# Mutating a nanobody against a Sphingobium DUF6961 family protein

The target was a DUF6961 family protein from Sphingobium, possibly a single domain of it: MLDDWDLWAAAQQVIKQHGAKAPVYVTQRIGELAAAGDLDGVQAWQAIAERVDQLMDYRTGRPLNKQ

The starting binder was a nanobody (VHH) of 122 residues: QVQLQESGGGLVQAGGSLRLSCAASGNISSIIATGWYRQAPGKEREFVAGITTVGRIDYADSVKGRFTISRDNAKNTVYLQMNSLKPEDTAVYYCAVFALSERDPPRFIKYWGQGTQVTVSS

Folding the sequences together gives this model.
Amino acid sequence: MLDDWDLWAAAQQVIKQHGAKAPVYVTQRIGELAAAGDLDGVQAWQAIAERVDQLMDYRTGRPLNKQ
Amino acid sequence: QVQLQESGGGLVQAGGSLRLSCAASGNISSIIATGWYRQAPGKEREFVAGITTVGRIDYADSVKGRFTISRDNAKNTVYLQMNSLKPEDTAVYYCAVFALSERDPPRFIKYWGQGTQVTVSS
């Protein structure tokens, strides 16, 4: 099970790999997992998507909640 | 598949130091973060420190300034240097790796080590 730190680490990795397209990428993963009936996967990626959205708002000049 | 080997635990007097090691093997290219967790008797496992492949480092407030996490990429090993140890740091310490599966669709997987005991006597 992913803890809070895991979710933030995942969000940062997604943004590193996909840049400005990170929200689209995450939305596509959620759709694929929902279509496959993988509810645990959907829940995990939804939690990651929330953090991607927050990081995209604060990306410049701010690491996560601990400096 | 990722395999983890922790080492470096032991018994130390308060104020002392220990260095924990977590060596990773197997599909190490899938790893995106490595963390240290600890579990004291009767308590839930808690985050201690973590390091990501993008260079982010985080510490729990209770260890900040005393513990240092670092990574040796050539050895695929993450270290936790623990200074100024207190009896409250007594716990089983676990290393964990967080990896992104390359399956379609991709999934996140967490792998756990077996744990190493750290005991800090007063």
């Amino acid at each position: 099970m992913l803890d809070d730190w895991d979710l933030w680490a995942a969000a940062q990795q997604v943004i590193k790999q996909h840049g400005a397209k990170a929200p689209v990428y995450v939305t596509q993963r959620i759709g694929e997992l929902a279509a496959a009936g993988d509810l645990d996967g959907v829940q995990a990626w939804q939690a990651i998507a929330e953090r991607v959205d927050q990081l995209m708002d604060y990306r410049t000049g701010r690491p996560l909640n601990k400096q | 598949q990722v395999q983890l080997q922790e080492s470096g635990g032991g018994l130390v007097q308060a104020g002392g130091s220990l260095r924990l090691s977590c060596a990773a093997s197997g599909n190490i290219s899938s790893i995106i973060a490595t963390g240290w967790y600890r579990q004291a008797p009767g308590k839930e496992r808690e985050f201690v420190a973590g390091i990501t492949t993008v260079g982010r480092i985080d510490y729990a407030d209770s260890v900040k300034g005393r513990f240092t996490i670092s990574r040796d990429n050539a050895k695929n090993t993450v270290y936790l240097q623990m200074n100024s140890l207190k009896p409250e740091d007594t716990a089983v310490y676990y290393c964990a790796v967080f990896a992104l599966s390359e399956r379609d669709p991709p999934r996140f997987i967490k792998y756990w080590g077996q744990g190493t005991q750290v005991t800090v006597s007063s």

The site was largely helical. The target offered aromatic surfaces at W5, Y25 and W45, and aliphatic ones at A9, A10, V14, L33 and I48. Its polar groups included Q12 and Q13, the basic K16 and R29, and the acidic D3, D6, E32 and D38.

All structures and binding outcomes described here were computed, and none was measured. Each round was compared with the best design up to that point, called the reference. Numbering runs sequentially along each chain and follows no antibody scheme. Residues belong to the binder unless assigned to the target.

## Round 1: F108W and K110L

The CDR3 mutations F108W and K110L were predicted to impair binding. One enlarged an aromatic ring, and the other exchanged a positive charge for a hydrocarbon. Neither the start nor the variant could be placed reliably on the target, so contacts could not explain the difference.

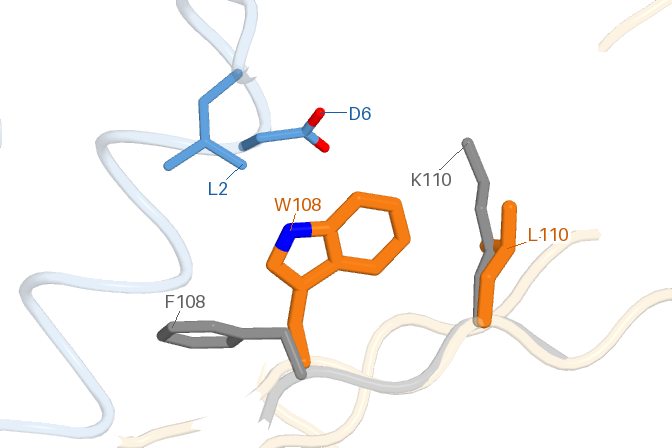
F108W and K110L near target L2 and D6, with the old binder laid onto the new pose, old side chains in gray, new ones in orange and target residues in blue. Throughout, dashed lines are the polar contacts of just the one model drawn; the text goes by what most predictions agree on, which may be fewer bonds.

## Round 2: V54E and P105V

With V54E in CDR2 and P105V in CDR3, predicted binding was essentially unchanged. Adding a carboxylate and removing a proline's backbone constraint left the binding mode uncertain, and the start remained the reference.

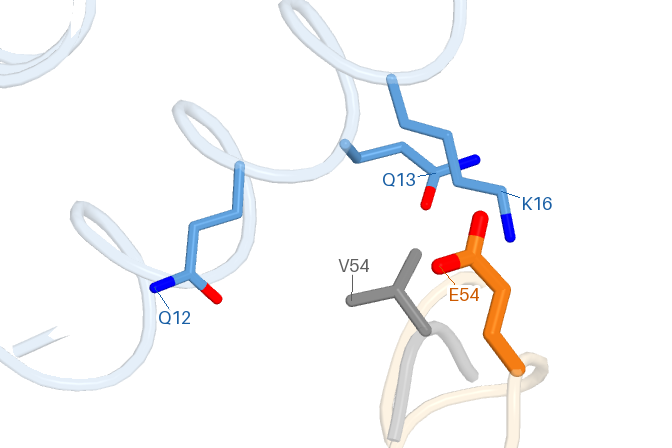
V54E with target Q12, Q13 and K16.

## Round 3: A33V, R56N and F98S

The combination of A33V, R56N and F98S was expected to hurt. It added bulk to CDR1, took a charge from CDR2 and removed a ring from CDR3. Again there was no dependable structure to interpret, and the mutations were dropped.

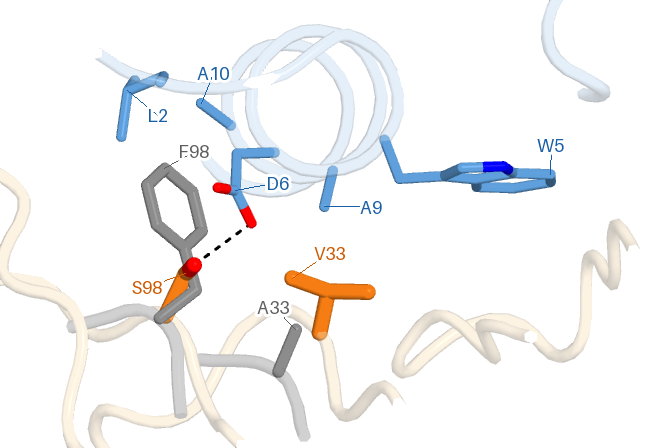
F98S and A33V with target L2, W5, D6, A9 and A10.

## Round 4: F98L, E102D and P106T

Together, F98L, E102D and P106T in CDR3 were predicted to improve binding. The nanobody now took up a well-defined position. L98 rested against target D6, while T106 packed against target R29 and hydrogen-bonded to it, also forming a backbone hydrogen bond with target W45. D102 made no consistent contact.

Leucine may have fitted where phenylalanine was too bulky. Replacing proline also frees a backbone NH and allows new loop conformations. The contributions could not be separated, and all three mutations entered the new reference.

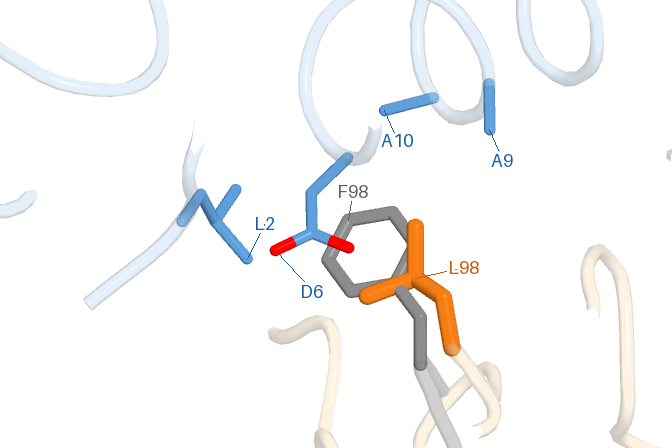
F98L with target L2, D6, A9 and A10.

## Round 5: A33W, R56Y and K110R

Introducing A33W, R56Y and K110R was predicted to destabilize the complex severely. In the reference, A33 lay against target W5, R56 lay against target Q12, and K110 formed salt bridges with target D3 and D6. The variant had no reliable placement. A tryptophan in an alanine's space could have crowded the interface, although either accompanying mutation might have contributed.

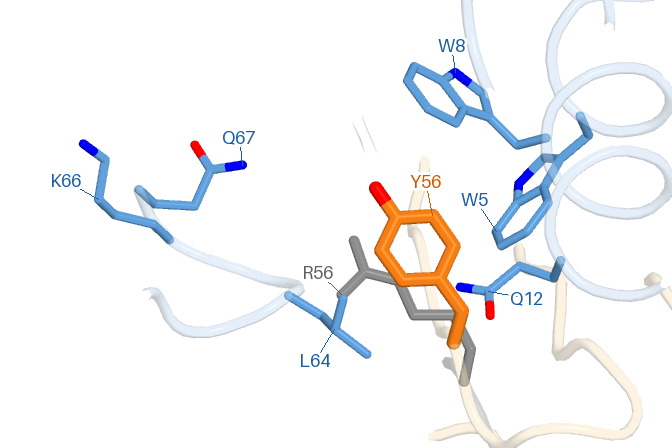
R56Y with target W5, W8, Q12, L64, K66 and Q67.

## Round 6: I32L, T34I and T52I

After I32L, T34I and T52I, predicted binding was reduced. Little changed in CDR1, where position 32 still met target Q13 and position 34 still grazed target W5. In CDR2, T52 had packed against target W5 and A9 and hydrogen-bonded to target Q12. Isoleucine, which has no hydroxyl, lost that bond and lay against target W8, A9 and Q12.

R56 also lost its contact with target Q12, and R107 its salt bridge with target D38, suggesting a disturbance beyond the mutated sites. The round 4 design remained the reference.

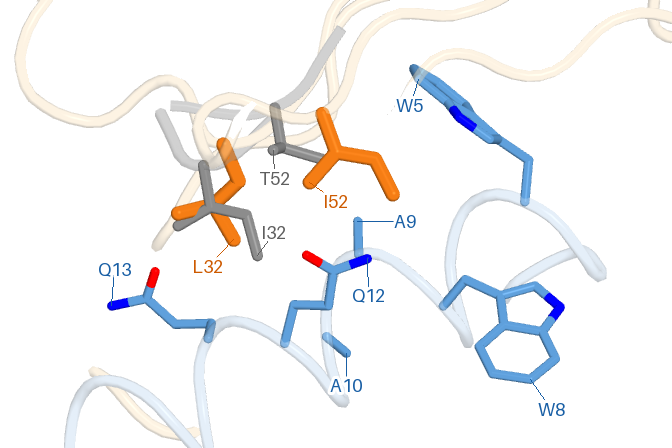
T52I and I32L with target W5, W8, A9, A10, Q12 and Q13.

## Round 7: T53I and D104F

The variant carrying T53I and D104F was expected to be a much stronger binder. In CDR2, T53 had only brushed target Q13 and K16, whereas I53 packed against that glutamine. In CDR3, D104 had lacked a steady partner, whereas F104 lay against target E32. Elsewhere, I32 gained contact with target A9, L98 reached target A10, and D58 formed a hydrogen bond with target W5.

Glutamine and glutamate have methylene groups against which a nonpolar side chain can rest, and both mutations may have exploited this. Removing an aspartate near target E32 may also have eased repulsion. The pair was carried forward.

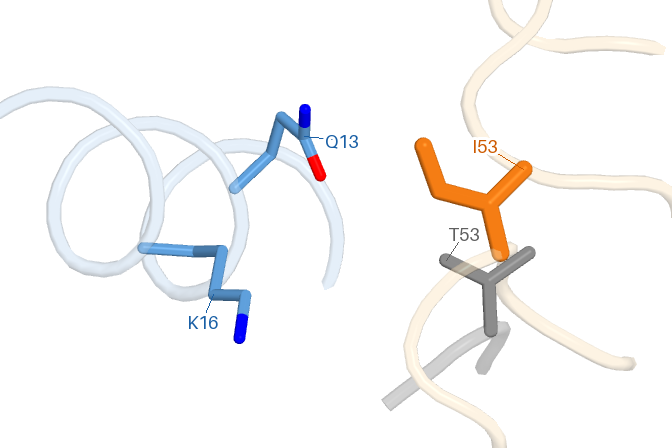
T53I with target Q13 and K16.

## Round 8: D58I and F108W

D58I and F108W were jointly predicted to impair binding. I58 stayed against target W5 but could not hydrogen-bond to it. F108 had occupied a hydrophobic patch formed by target A10, V14, W45 and I48. The larger W108 exchanged target V14 for target L2, and L100 gained contact with target W45. A poorer ring fit or the missing hydrogen bond may have outweighed these gains, and neither mutation was kept.

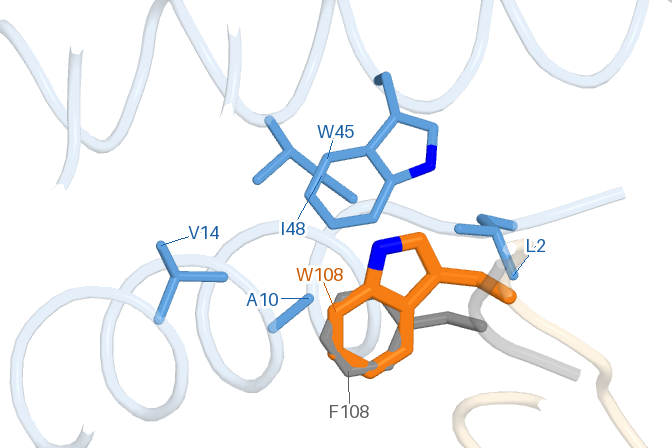
F108W with target L2, A10, V14, W45 and I48.

## Round 9: I32Y and F104N

With I32Y and F104N, predicted binding was sharply reduced. The reference had set I32 against target A9 and Q13 and F104 against target E32, but the variant had no clear binding mode. Tyrosine may have been too large to sit against the helix, while asparagine offered less packing surface than phenylalanine.

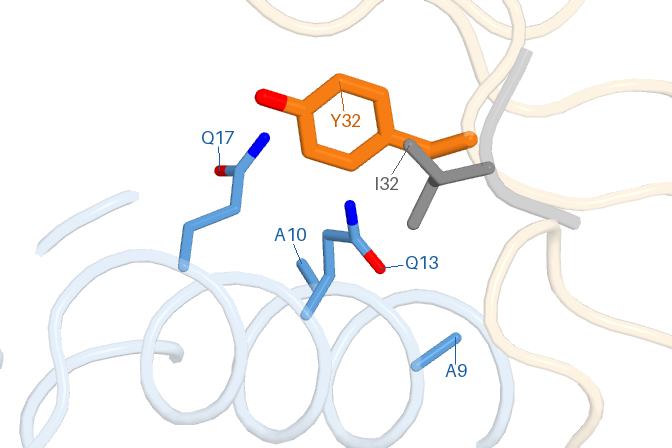
I32Y with target A9, A10, Q13 and Q17.

## Round 10: V54W, R107Y and K110R

The set V54W, R107Y and K110R was expected to hurt badly, and the variant could not be positioned with confidence. V54 had contacted target K16, R107 had paired with target D38, and K110 had paired with target D3 and D6. Tyrosine cannot sustain a salt bridge, and arginine keeps lysine's charge but changes its reach and shape. Either difference, or the bulk of W54, could have been responsible.

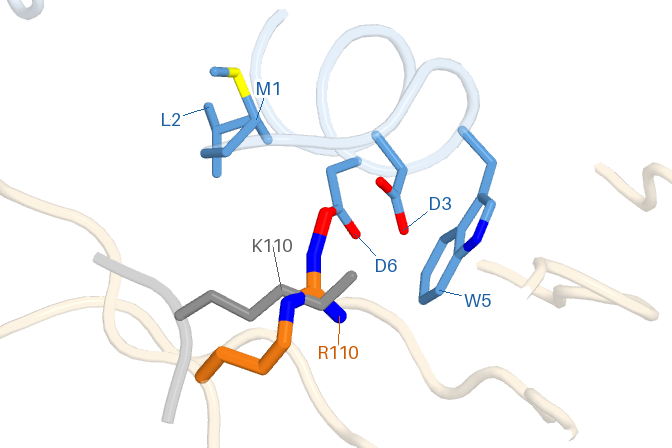
K110R with target M1, L2, D3, W5 and D6.

## Round 11: V54Y, F108Y and K110E

Combining V54Y, F108Y and K110E was predicted to destabilize the complex greatly. No trustworthy arrangement emerged, but the earlier contacts suggested reasons. E110 would have faced the like charges of target D3 and D6, Y108 would have brought a hydroxyl into the hydrophobic patch, and Y54 would have added bulk beside target K16.

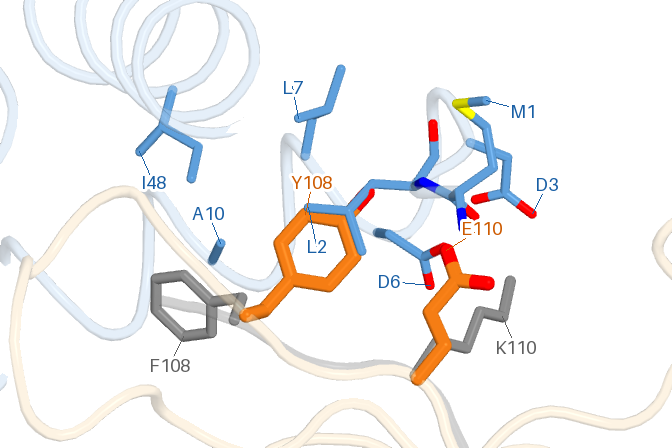
F108Y and K110E laid onto the earlier design's pose, with target M1, L2, D3, D6, L7, A10 and I48.

## Round 12: L98G, F104D and I109V

L98G, F104D and I109V gave what was expected to be a far weaker binder, with an uncertain orientation. Glycine removed the side chain that had met target D6 and A10, and aspartate put a negative charge in place of the ring beside target E32. I109 had made no lasting target contact, so any effect there was probably indirect.

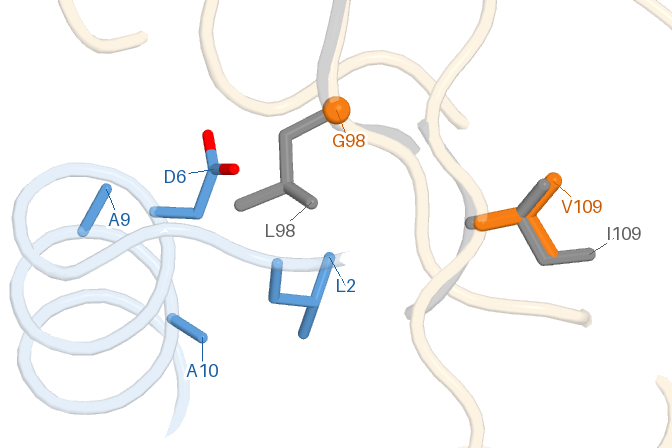
L98G and I109V laid onto the earlier design's pose, with target L2, D6, A9 and A10.

## Round 13: R56N and K110T

The pair R56N and K110T was predicted to impair binding severely, and the complex was again poorly defined. Both mutations shortened a side chain and removed a positive charge. Threonine could not replace the salt bridges to target D3 and D6, and asparagine may have fallen short of target Q12.

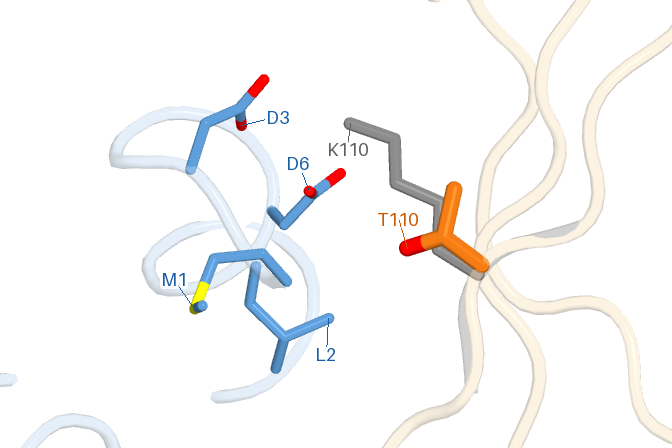
K110T laid onto the earlier design's pose, with target M1, L2, D3 and D6.

## Round 14: L98V and T106D

Following L98V and T106D, predicted binding was greatly reduced. The shorter V98 retained target D6 but no longer reached target A10. D106 kept the packing against target R29 and the backbone hydrogen bond with target W45, and added a salt bridge to that arginine. T52 gained contact with target A9, and F108 with target L2.

These contacts did not readily explain so large a decline. Looser packing at position 98 and the cost of stripping water from a carboxylate were both possible causes. A new salt bridge was no guarantee of a better design, and the round 7 reference stood.

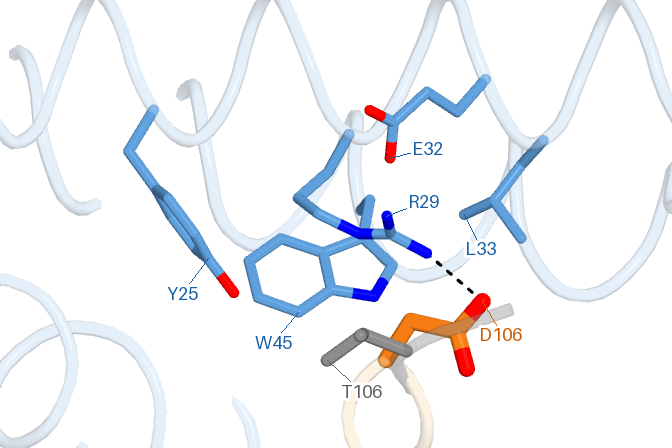
T106D with target Y25, R29, E32, L33 and W45.

## Round 15: G50R, F104W and T106Q

Together, G50R, F104W and T106Q were predicted to destabilize the complex. Where G50 had scarcely reached target W5, R50 packed against it and formed salt bridges with target D3 and D6. W104 spanned target R29 and E32, and P105 also met that glutamate. Q106 kept the backbone bond with target W45 but traded packing against target R29 for a hydrogen bond to target Y25.

Meanwhile, I32 lost target A9, and both A33 and T52 lost target W5. The long arginine may have made its contacts by displacing those of its neighbors. The reference was retained.

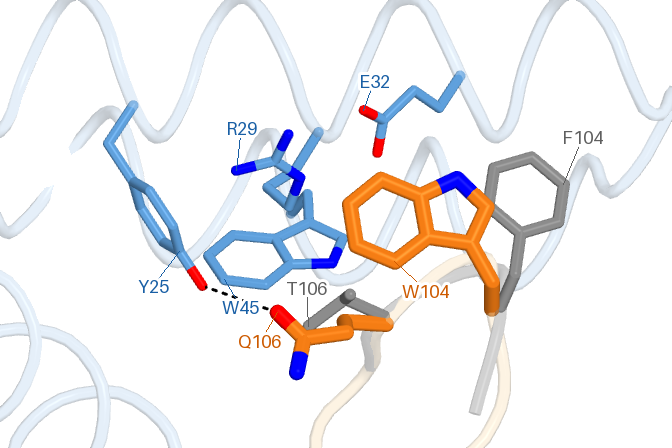
T106Q and F104W with target Y25, R29, E32 and W45.

## Round 16: I32Y, I51T and L98F

The mutations I32Y, I51T and L98F were expected to hurt substantially, and they left no convincing binding mode. I51 had only skimmed target W5. The likelier causes were the rings replacing I32, beside target A9 and Q13, and L98, beside target D6 and A10, where aliphatic side chains had fitted against the same helix.

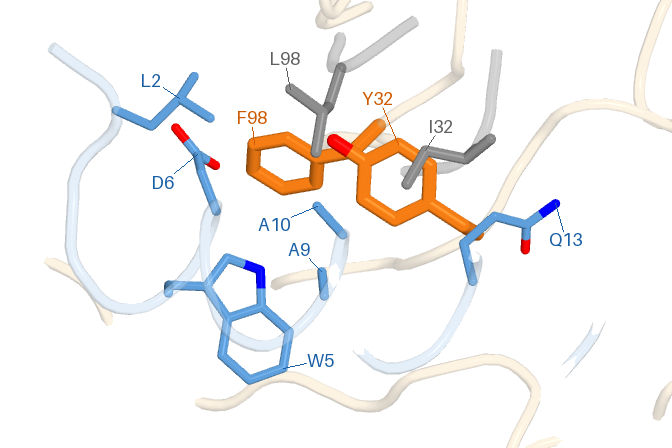
I32Y and L98F with target L2, W5, D6, A9, A10 and Q13.

## Round 17: I32V, V54L and R56Q

The combination I32V, V54L and R56Q was predicted to stabilize the complex. V32 kept target Q13 while giving up target A9. L54 preserved valine's contact with target K16 and extended to target Q12. Q56 hydrogen-bonded to that same glutamine, against which arginine had only packed.

Closer engagement of target Q12 plausibly explained the gain, though no mutation was tested alone. D58 lost its hydrogen bond to target W5, which suggested that this bond was dispensable. The variant became the reference.

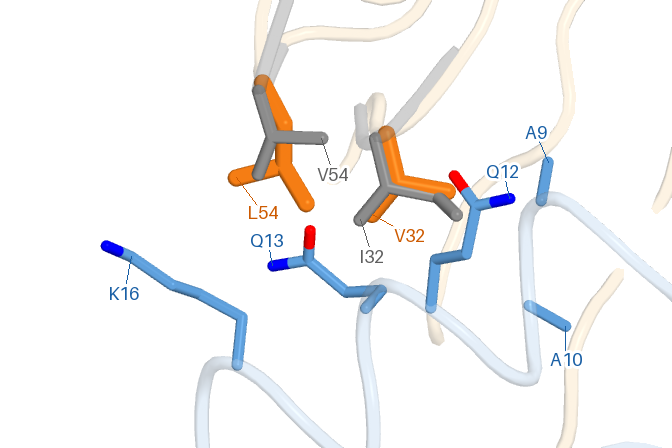
V54L and I32V with target A9, A10, Q12, Q13 and K16.

## The resulting design

The round 17 design was the best overall, carrying I32V, T53I, V54L, R56Q, F98L, E102D, D104F and P106T. It had a confidently modelled interface and was expected to be a far stronger binder than the start.

Its sequence was: QVQLQESGGGLVQAGGSLRLSCAASGNISSIVATGWYRQAPGKEREFVAGITILGQIDYADSVKGRFTISRDNAKNTVYLQMNSLKPEDTAVYYCAVLALSDRFPTRFIKYWGQGTQVTVSS

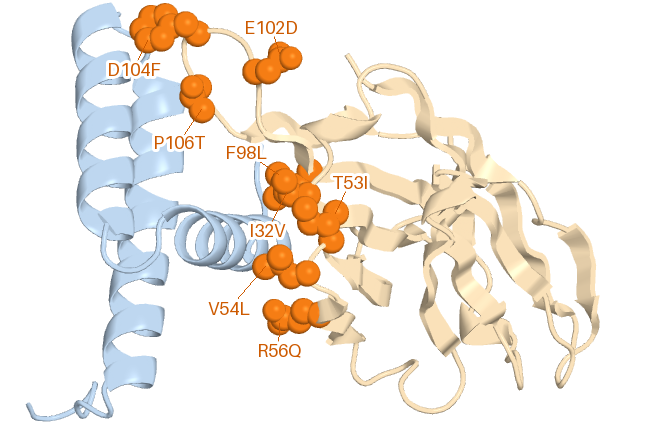
The whole final complex, with the target in pale blue, the binder in pale orange and side chains that differ from the start as orange spheres.

## What this target wants from a binder

The predictions favored a CDR3 that combined nonpolar packing with positive charge. F108 covered target A10, V14, W45 and I48, L98 met target D6 and A10, and F104 and P105 lay against target E32 and L33, respectively. The small, neutral T106 packed against target R29 and made a backbone hydrogen bond with target W45. R107 paired with target D38, and K110 with target D3 and D6.

In the other loops, the predictions favored aliphatic side chains at positions 32, 53 and 54, along target Q12, Q13 and K16, with glutamine at 56 to hydrogen-bond to target Q12. T52, D58 and framework F47 packed around target W5, while framework Y37 hydrogen-bonded to target D3.

The predictions disfavored designs with aromatic rings at 32, 33, 54 or 98, side chains smaller than leucine at 98, tryptophan or tyrosine at 108, or any tested replacement of K110, even arginine. Because mutations always came in groups, these single-position preferences remained inferences. Overall, side chains that fitted the existing packing fared better than new salt bridges gained while that packing was lost.